The target is phosphoglycolate phosphatase from Bacteriovoracaceae.

Target sequence: MKKLNVSGLIIFDHDGTLVNTNDHDYTLYSGMRELLQLLKLHGLHLSVWTARSNQSTTQSLARLDILDLFDDIYGHDDGAPKPNAMGLERLSAGYTKNQVLHIGDSRADIEGAQGFGIEVIAACWNNPNQVQNFMQKTSMVASSVDDCKEFIAKKFNLNFDTKK

Starting binder sequence: MSFSEEELKAKAEFYVKAILEKFPNIDLEGLTWEQAKAFWRYQFKRFGRLAGEDPEITDEELKLLAKFGMEEYRRRMQ

Computed backbone of the complex, before any changes:
């Protein structure tokens, strides 16, 4: 069982959501490190659901100094890939579905999360031309990391201005 | 605080064996010391959760775990 004393889990996609993989040297999207640290400060658990391998993702997060913010990683070398919900089922073991939020930038993220029955934020800061498409699929479409932060605060009833 | 040096070395050796069985091509050589500590904190928590626990580790214990983990990794990758 993964959860002991925490009521919320956020499952991030890697490519196009956490990490800009279009660069030769992978970088975090602007504001992402600060957001992840803030989420941990408020007691949320974090995990990764990725089309990339678990191994490659573990190395990426380690090199970006954010690996120890995460509880677990599910990649294509762990089982059925997105949009099959196996990864979400495994990562969210021990949580009720209303405690879990997925954040991803692809159709597979949206379809997988909705098919599993959890809420999903469509992350559009890497690909803004997807905003209109995803607005037809989910009410939570984030054009920026700040938009994403606001959706998270509302879902988990958090006030980021007073906690640090 | 609750782990002896011997226990931390044994944990590191177990973690490295399990990690390399699942991820034989993992490359840890490029990590700075801070990144290595973060890596071993992640593994400590992950293996604890796999055992049904939510363990804590002090900064001093983590330094030893990370030292032993990197030493064992390097030894096996020779």
């Amino acid at each position: 069982m993964k959860k002991l004393n925490v009521s919320g889990l956020i499952i991030f996609d890697h490519d196009g959501t956490l990490v800009n993989t279009n660069d030769h040297d992978y970088t975090l999207y602007s504001g992402m490190r600060e957001l992840l640290q803030l989420l941990k400060l408020h007691g949320l658990h974090l995990s990764v659901w990725t089309a990339r391998s678990n191994q490659s993702t573990t190395q990426s997060l380690a090199r970006l100094d954010i690996l120890d913010l995460f509880d677990d990683i599910y990649g294509h070398d762990d089982g059925a890939p997105k949009p099959n919900a196996m990864g979400l089922e495994r990562l969210s073991a021990g949580y009720t579905k209303n405690q879990v939020l997925h954040i991803g930038d692809s159709r597979a993220d949206i379809e997988g999360a909705q098919g599993f029955g959890i809420e999903v934020i469509a992350a559009c800061w890497n690909n803004p031309n997807q905003v209109q498409n995803f607005m037809q699929k989910t009410s939570m479409v984030a054009s920026s990391v700040d938009d994403c932060k606001e959706f998270i605060a509302k879902k988990f009833n958090l006030n980021f201005d007073t906690k640090k | 605080m609750s782990f002896s040096e011997e226990e931390l070395k044994a944990k590191a050796e177990f973690y490295v064996k399990a990690i390399l069985e699942k991820f034989p091509n993992i490359d840890l050589e490029g990590l700075t010391w801070e990144q290595a500590k973060a890596f071993w904190r992640y593994q400590f928590k992950r293996f604890g959760r796999l055992a049904g626990e939510d363990p804590e580790i002090t900064d001093e214990e983590l330094k030893l775990l990370a030292k032993f983990g990197m030493e064992e990794y390097r030894r096996r990758m020779q």

All structures and effects described here are computed predictions, and none was measured in an experiment.

## Design 1: position 35

What does Q to K at position 35 do to the interaction with the target? In the starting binder, our first working design, Q35 sits in helix 2. It lies against target R63 and D65, hydrogen bonding to the backbone of R63 and to D65.

The interaction is predicted to loosen sharply, and the edit is dropped. No reliable bound arrangement emerges. Lysine might seem a natural partner for aspartate, but its longer, charged side chain probably cannot reproduce the fit of glutamine's amide.

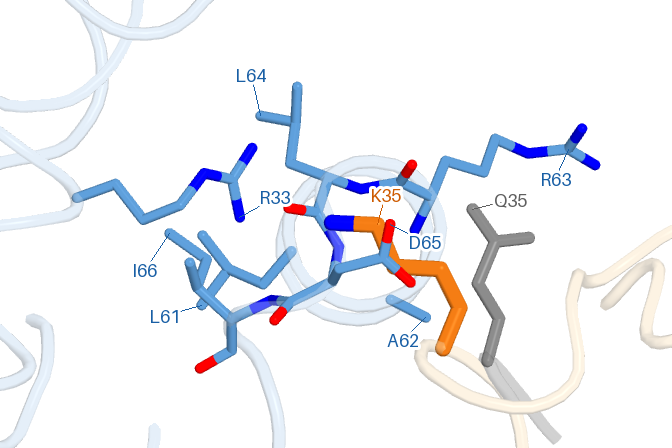
Q to K at binder position 35, overlaid on the working design near target A62, R63 and D65, with the old side chain gray, the new one orange and target residues blue. Here and below, any dashes link polar atoms that lie close in one sampled model; the text counts only contacts that most of the models share.

## Design 2: position 38

Does A to F at position 38 reduce the binder's affinity? A38, in helix 2, rests its methyl group against target D68.

Yes, predicted affinity falls steeply, so alanine stays. The binder cannot be placed on the target with confidence. A bulky ring probably has no room where the helix passes so close to D68.

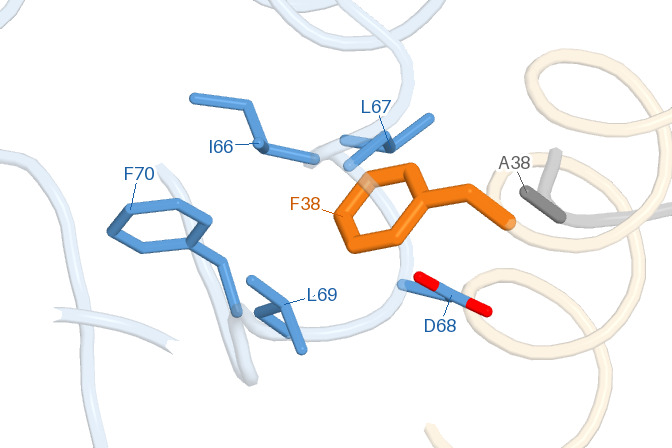
A to F at binder position 38, overlaid on the working design near target L67, D68 and F70.

## Design 3: position 31

Is L to Y at position 31 worth making? L31 lies in the binder loop before helix 2 and touches target A62.

Not for binding, where little change is expected, and leucine stays. Tyrosine still touches A62, while binder I26 loses contact with target Q59, and binder D27 and Q35 lose their salt bridge and packing, respectively, with target R63. These losses do not explain the even result, but the site seems to tolerate a ring.

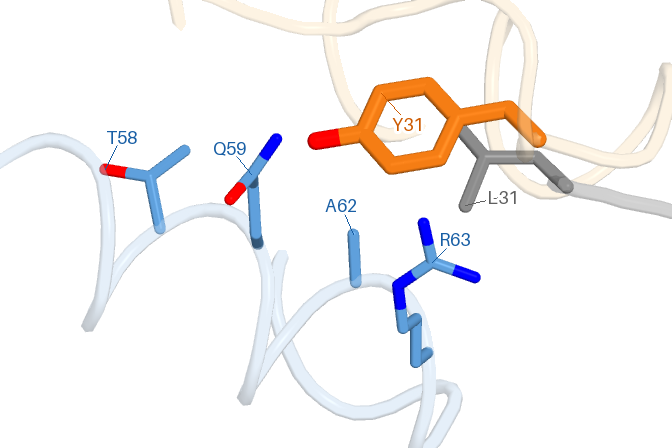
L to Y at binder position 31, beside target T58, Q59, A62 and R63.

## Design 4: position 42

Should Y to W at position 42 be kept, cut or met with indifference? Y42, in helix 2, nestles against target L67, F70, D72 and I73, a largely hydrophobic patch.

Cut it, since modelled binding worsens. The bound position becomes uncertain. Tryptophan is also aromatic, but its wider double ring may be the wrong shape for a patch that accommodates tyrosine.

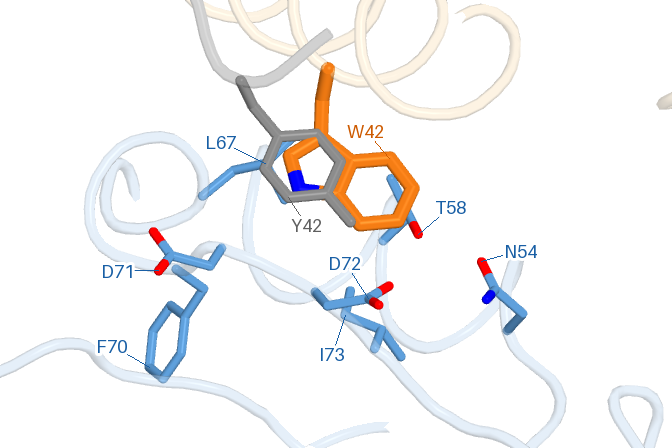
Y to W at binder position 42, among target residues including L67, F70, D72 and I73.

## Design 5: position 35

How does Q to V at position 35 affect the interaction? The working design's glutamine hydrogen bonds to target D65 and the backbone of R63.

The computed interaction is much looser, and the edit is discarded. There is no dependable model of the complex. Valine is short, branched and nonpolar, so it would presumably leave those target groups without their hydrogen-bonding partner.

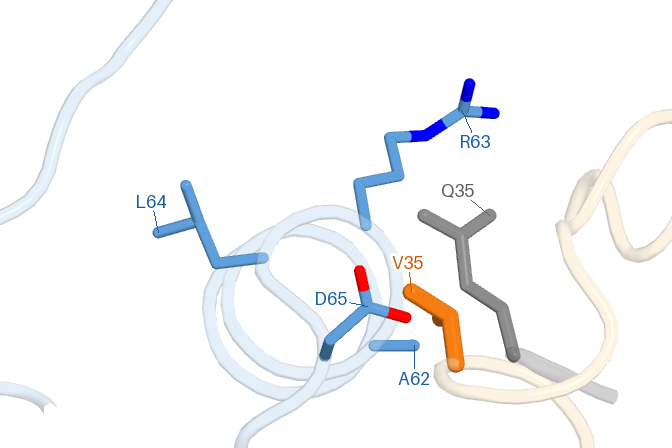
V in place of Q at binder position 35, overlaid on the working design near target A62, R63, L64 and D65.

## Design 6: position 53

Does E to I at position 53 lower affinity for the target? E53 sits in a binder loop and has no lasting contact with the target.

No, predicted affinity stays about level, and glutamate is retained. Isoleucine finds no steady partner either, probably because the position is too far away. Binder Q35 loses its hydrogen bond to target D65, a hint that this particular bond is dispensable.

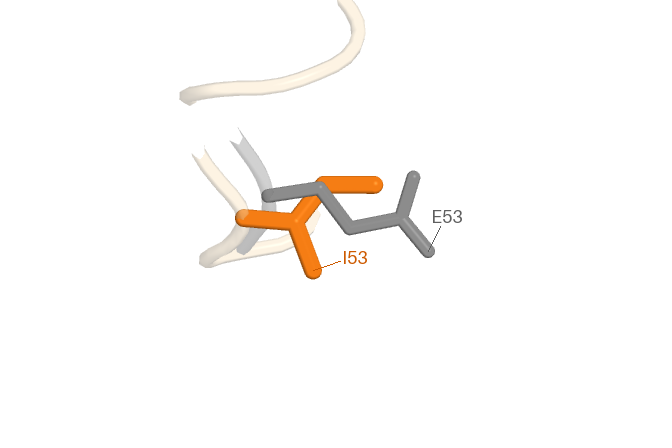
E to I at binder position 53, with no target residue near enough to draw.

## Design 7: position 41

Would R to F at position 41 pay off? R41, in helix 2, lies against target D68 and forms a salt bridge with it.

Probably not: binding is predicted to fall a long way, so arginine stays. The model settles on no convincing placement. A likely reason is that a rigid, uncharged ring is a poor neighbour for a carboxylate that had a flexible, positive partner.

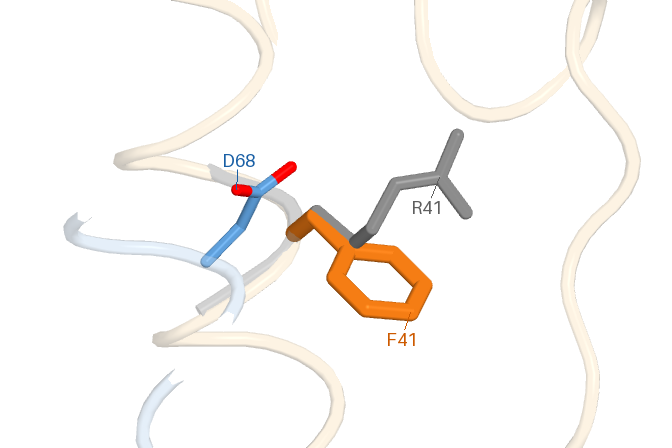
R to F at binder position 41, overlaid on the working design beside target D68.

## Design 8: position 35

What is the call on Q to H at position 35: keep, cut or indifferent? Glutamine here reaches from helix 2 to hydrogen bond with the target's R63 backbone and D65.

Cut, because predicted binding is far worse. The binder's placement is unreliable. Histidine can donate and accept hydrogen bonds, but its ring probably cannot present them at the distance and angle that glutamine does.

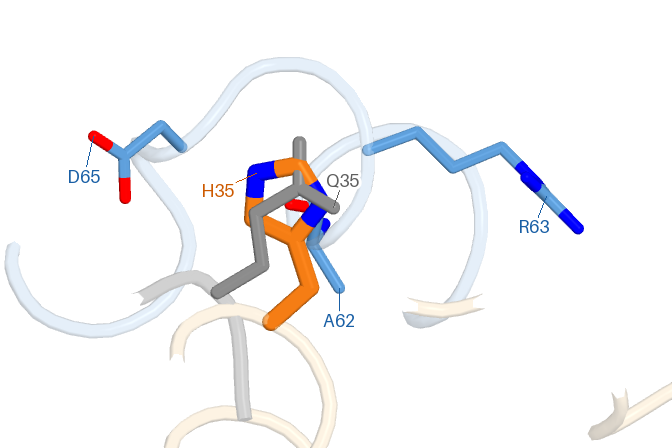
Q to H at binder position 35, beside target A62, R63 and D65.

## Design 9: position 26

What does I to M at position 26 do to the interaction? I26, in the loop after binder helix 1, leans on Q55 and Q59 of a target helix.

It is predicted to tighten the interaction greatly, and this becomes the working design. M26 keeps those contacts, also reaches target T58, and gains a backbone hydrogen bond to Q55, although binder L31 loses touch with target A62. The longer, unbranched side chain probably lies along the helix more easily and lets the loop settle against it.

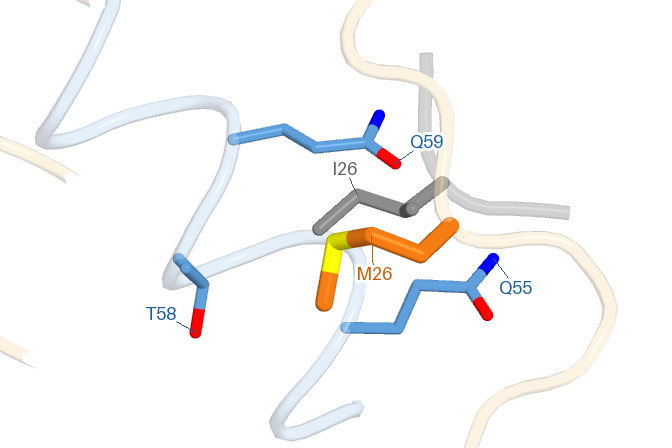
I to M at binder position 26, against target Q55, T58 and Q59.

## Design 10: position 30

Does G to S at position 30 cost the binder affinity? G30 is a loop residue with no regular target contact.

No, the computed affinity is much the same, and glycine stays. Serine does not engage the target either, so its hydroxyl apparently has nothing to add here.

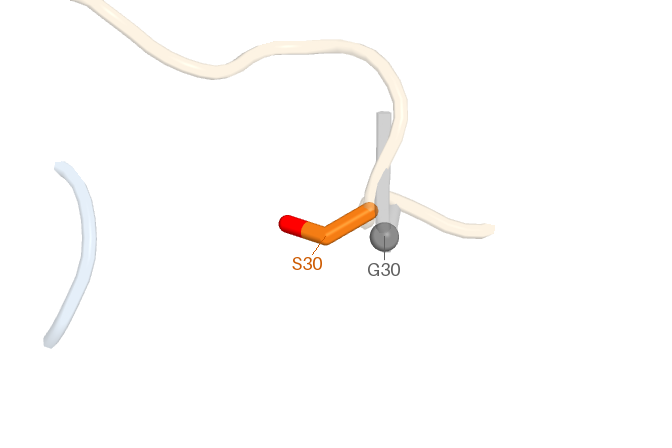
G to S at binder position 30, with no target residue within drawing range.

## Design 11: position 35

Is Q to E at position 35 worthwhile? In the current working design, Q35 touches target A62 and hydrogen bonds to D65 and the backbone of R63.

Probably not, as a large loss of binding is predicted, and glutamine stays. E35 lies against A62 and R63 but makes neither hydrogen bond. Binder M26 also loses its bond to target Q55 and its contact with T58. Glutamate has nearly the same shape as glutamine, which points to chemistry: it cannot donate a hydrogen bond to a backbone carbonyl, and its charge may repel D65.

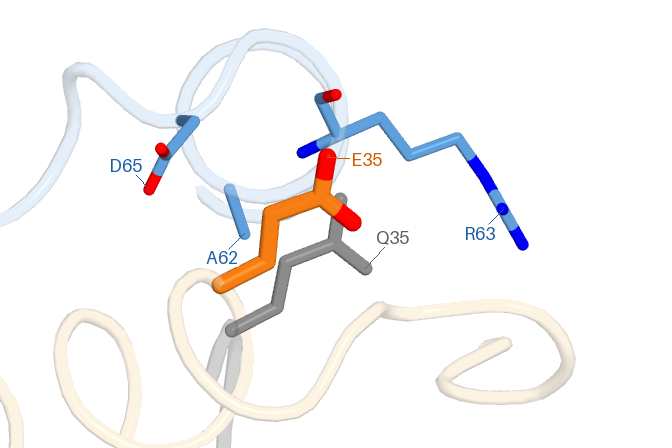
Q to E at binder position 35, next to target A62, R63 and D65.

## Design 12: position 35

Keep, cut or indifferent for Q to S at position 35? The glutamine being replaced touches target A62 and bonds to the R63 backbone and D65.

Cut, since binding is expected to worsen. S35 hydrogen bonds to the backbone of A62 and engages D65 through both its side chain and its backbone, while binder L31 gains contact with A62 and R63. Yet the bond to the R63 backbone is gone. New hydrogen bonds apparently do not make up for glutamine's reach and fit.

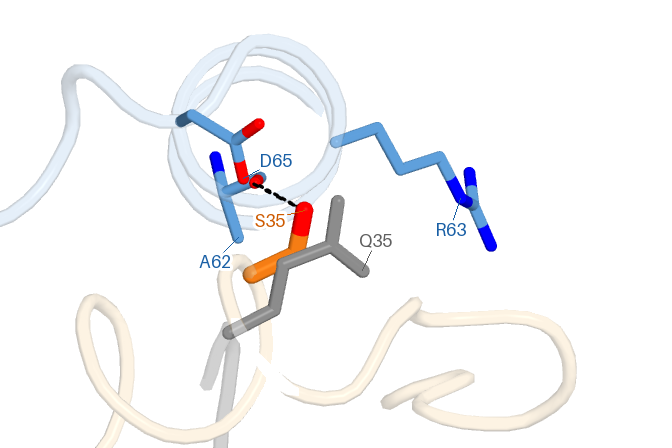
Q to S at binder position 35, alongside target A62, R63 and D65.

## Design 13: position 38

How does A to G at position 38 change the interaction? The methyl group of A38 sits against target D68.

The predicted interaction tightens, and the edit joins M26 in the working design. G38 only grazes D68. Binder L31 now meets target A62 and R63, binder R49 moves its salt bridge from target D71 to D72, and Q35 gives up its bond to D65. Glycine usually destabilizes a helix, but here the extra room may let helix 2 seat better, which would also fit the result with phenylalanine.

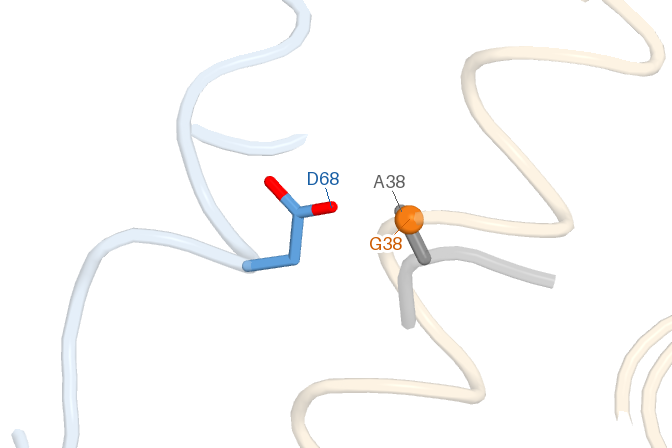
A to G at binder position 38, beside target D68.

## Design 14: position 25

Does N to H at position 25 weaken the binder's affinity? N25, in the loop after helix 1, makes a backbone hydrogen bond to target Q55.

No, predicted affinity holds roughly steady, and asparagine stays. H25 merely brushes Q55 and Q59, and binder R49 loses its salt bridge to target D72. Neither lost interaction seems decisive.

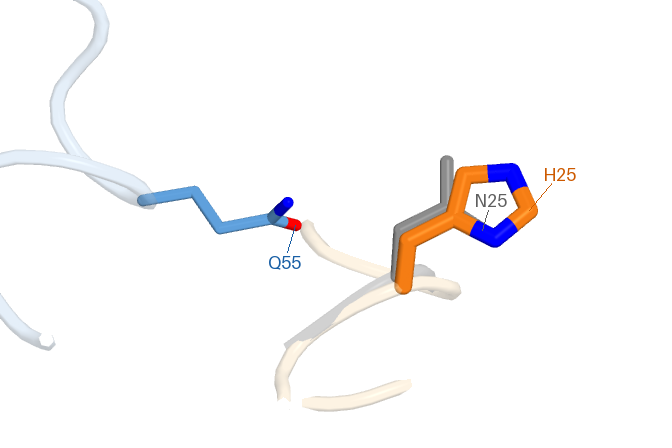
N to H at binder position 25, near target Q55.

## Design 15: position 23

Is F to M at position 23 worth it? F23, in the same binder loop, rests on target N54 and Q55.

Not for binding, as no real change is expected, so phenylalanine stays. M23 touches Q55 and T58 instead, and the salt bridge from binder R49 to target D72 is lost. Either sizeable nonpolar side chain seems able to cover this end of the target helix.

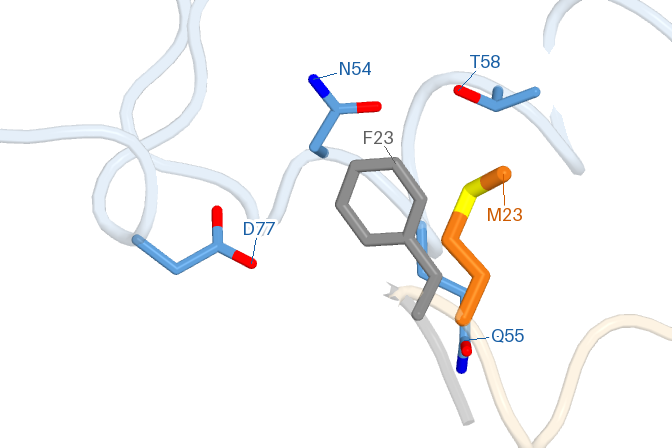
F to M at binder position 23, near target N54, Q55, T58 and D77.

## What this target wants

The best design carries I to M at position 26 and A to G at position 38, and is predicted to bind far better than the start.

Final binder sequence: MSFSEEELKAKAEFYVKAILEKFPNMDLEGLTWEQAKGFWRYQFKRFGRLAGEDPEITDEELKLLAKFGMEEYRRRMQ

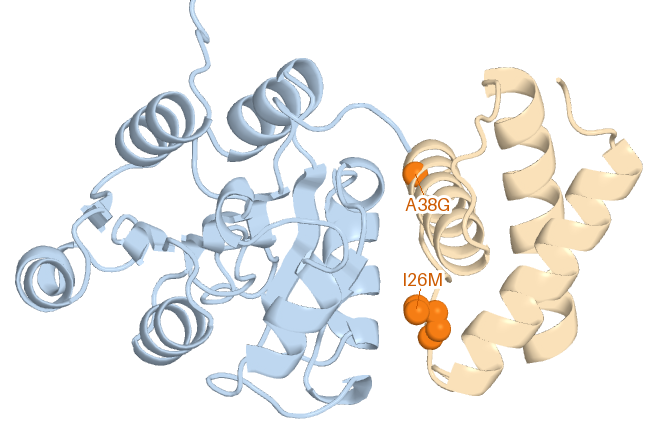
The final complex, with the target pale blue, the binder pale orange and the side chains that differ from the start as orange spheres.

The predictions favor a binder loop that lies along the target helix from N54 to R63, with flexible methionine at position 26 covering Q55, T58 and Q59. Nearby, position 23 accepts phenylalanine or methionine, and position 31 leucine or tyrosine. Edits at 25, 30 and 53 made little predicted difference.

Helix 2 is more demanding. The predictions favor glutamine at 35, bonded to the target's R63 backbone, glycine at 38 and arginine at 41 beside target D68, and tyrosine at 42 on target L67, F70 and I73. Binder F39 against target T58 and L67, and binder K22, D27, K45 and R49 with their polar contacts, also belong to the modelled interface but were never varied.

The changes to avoid, by these predictions, are lysine, valine, histidine, glutamate or serine at 35, phenylalanine at 38 or 41, and tryptophan at 42.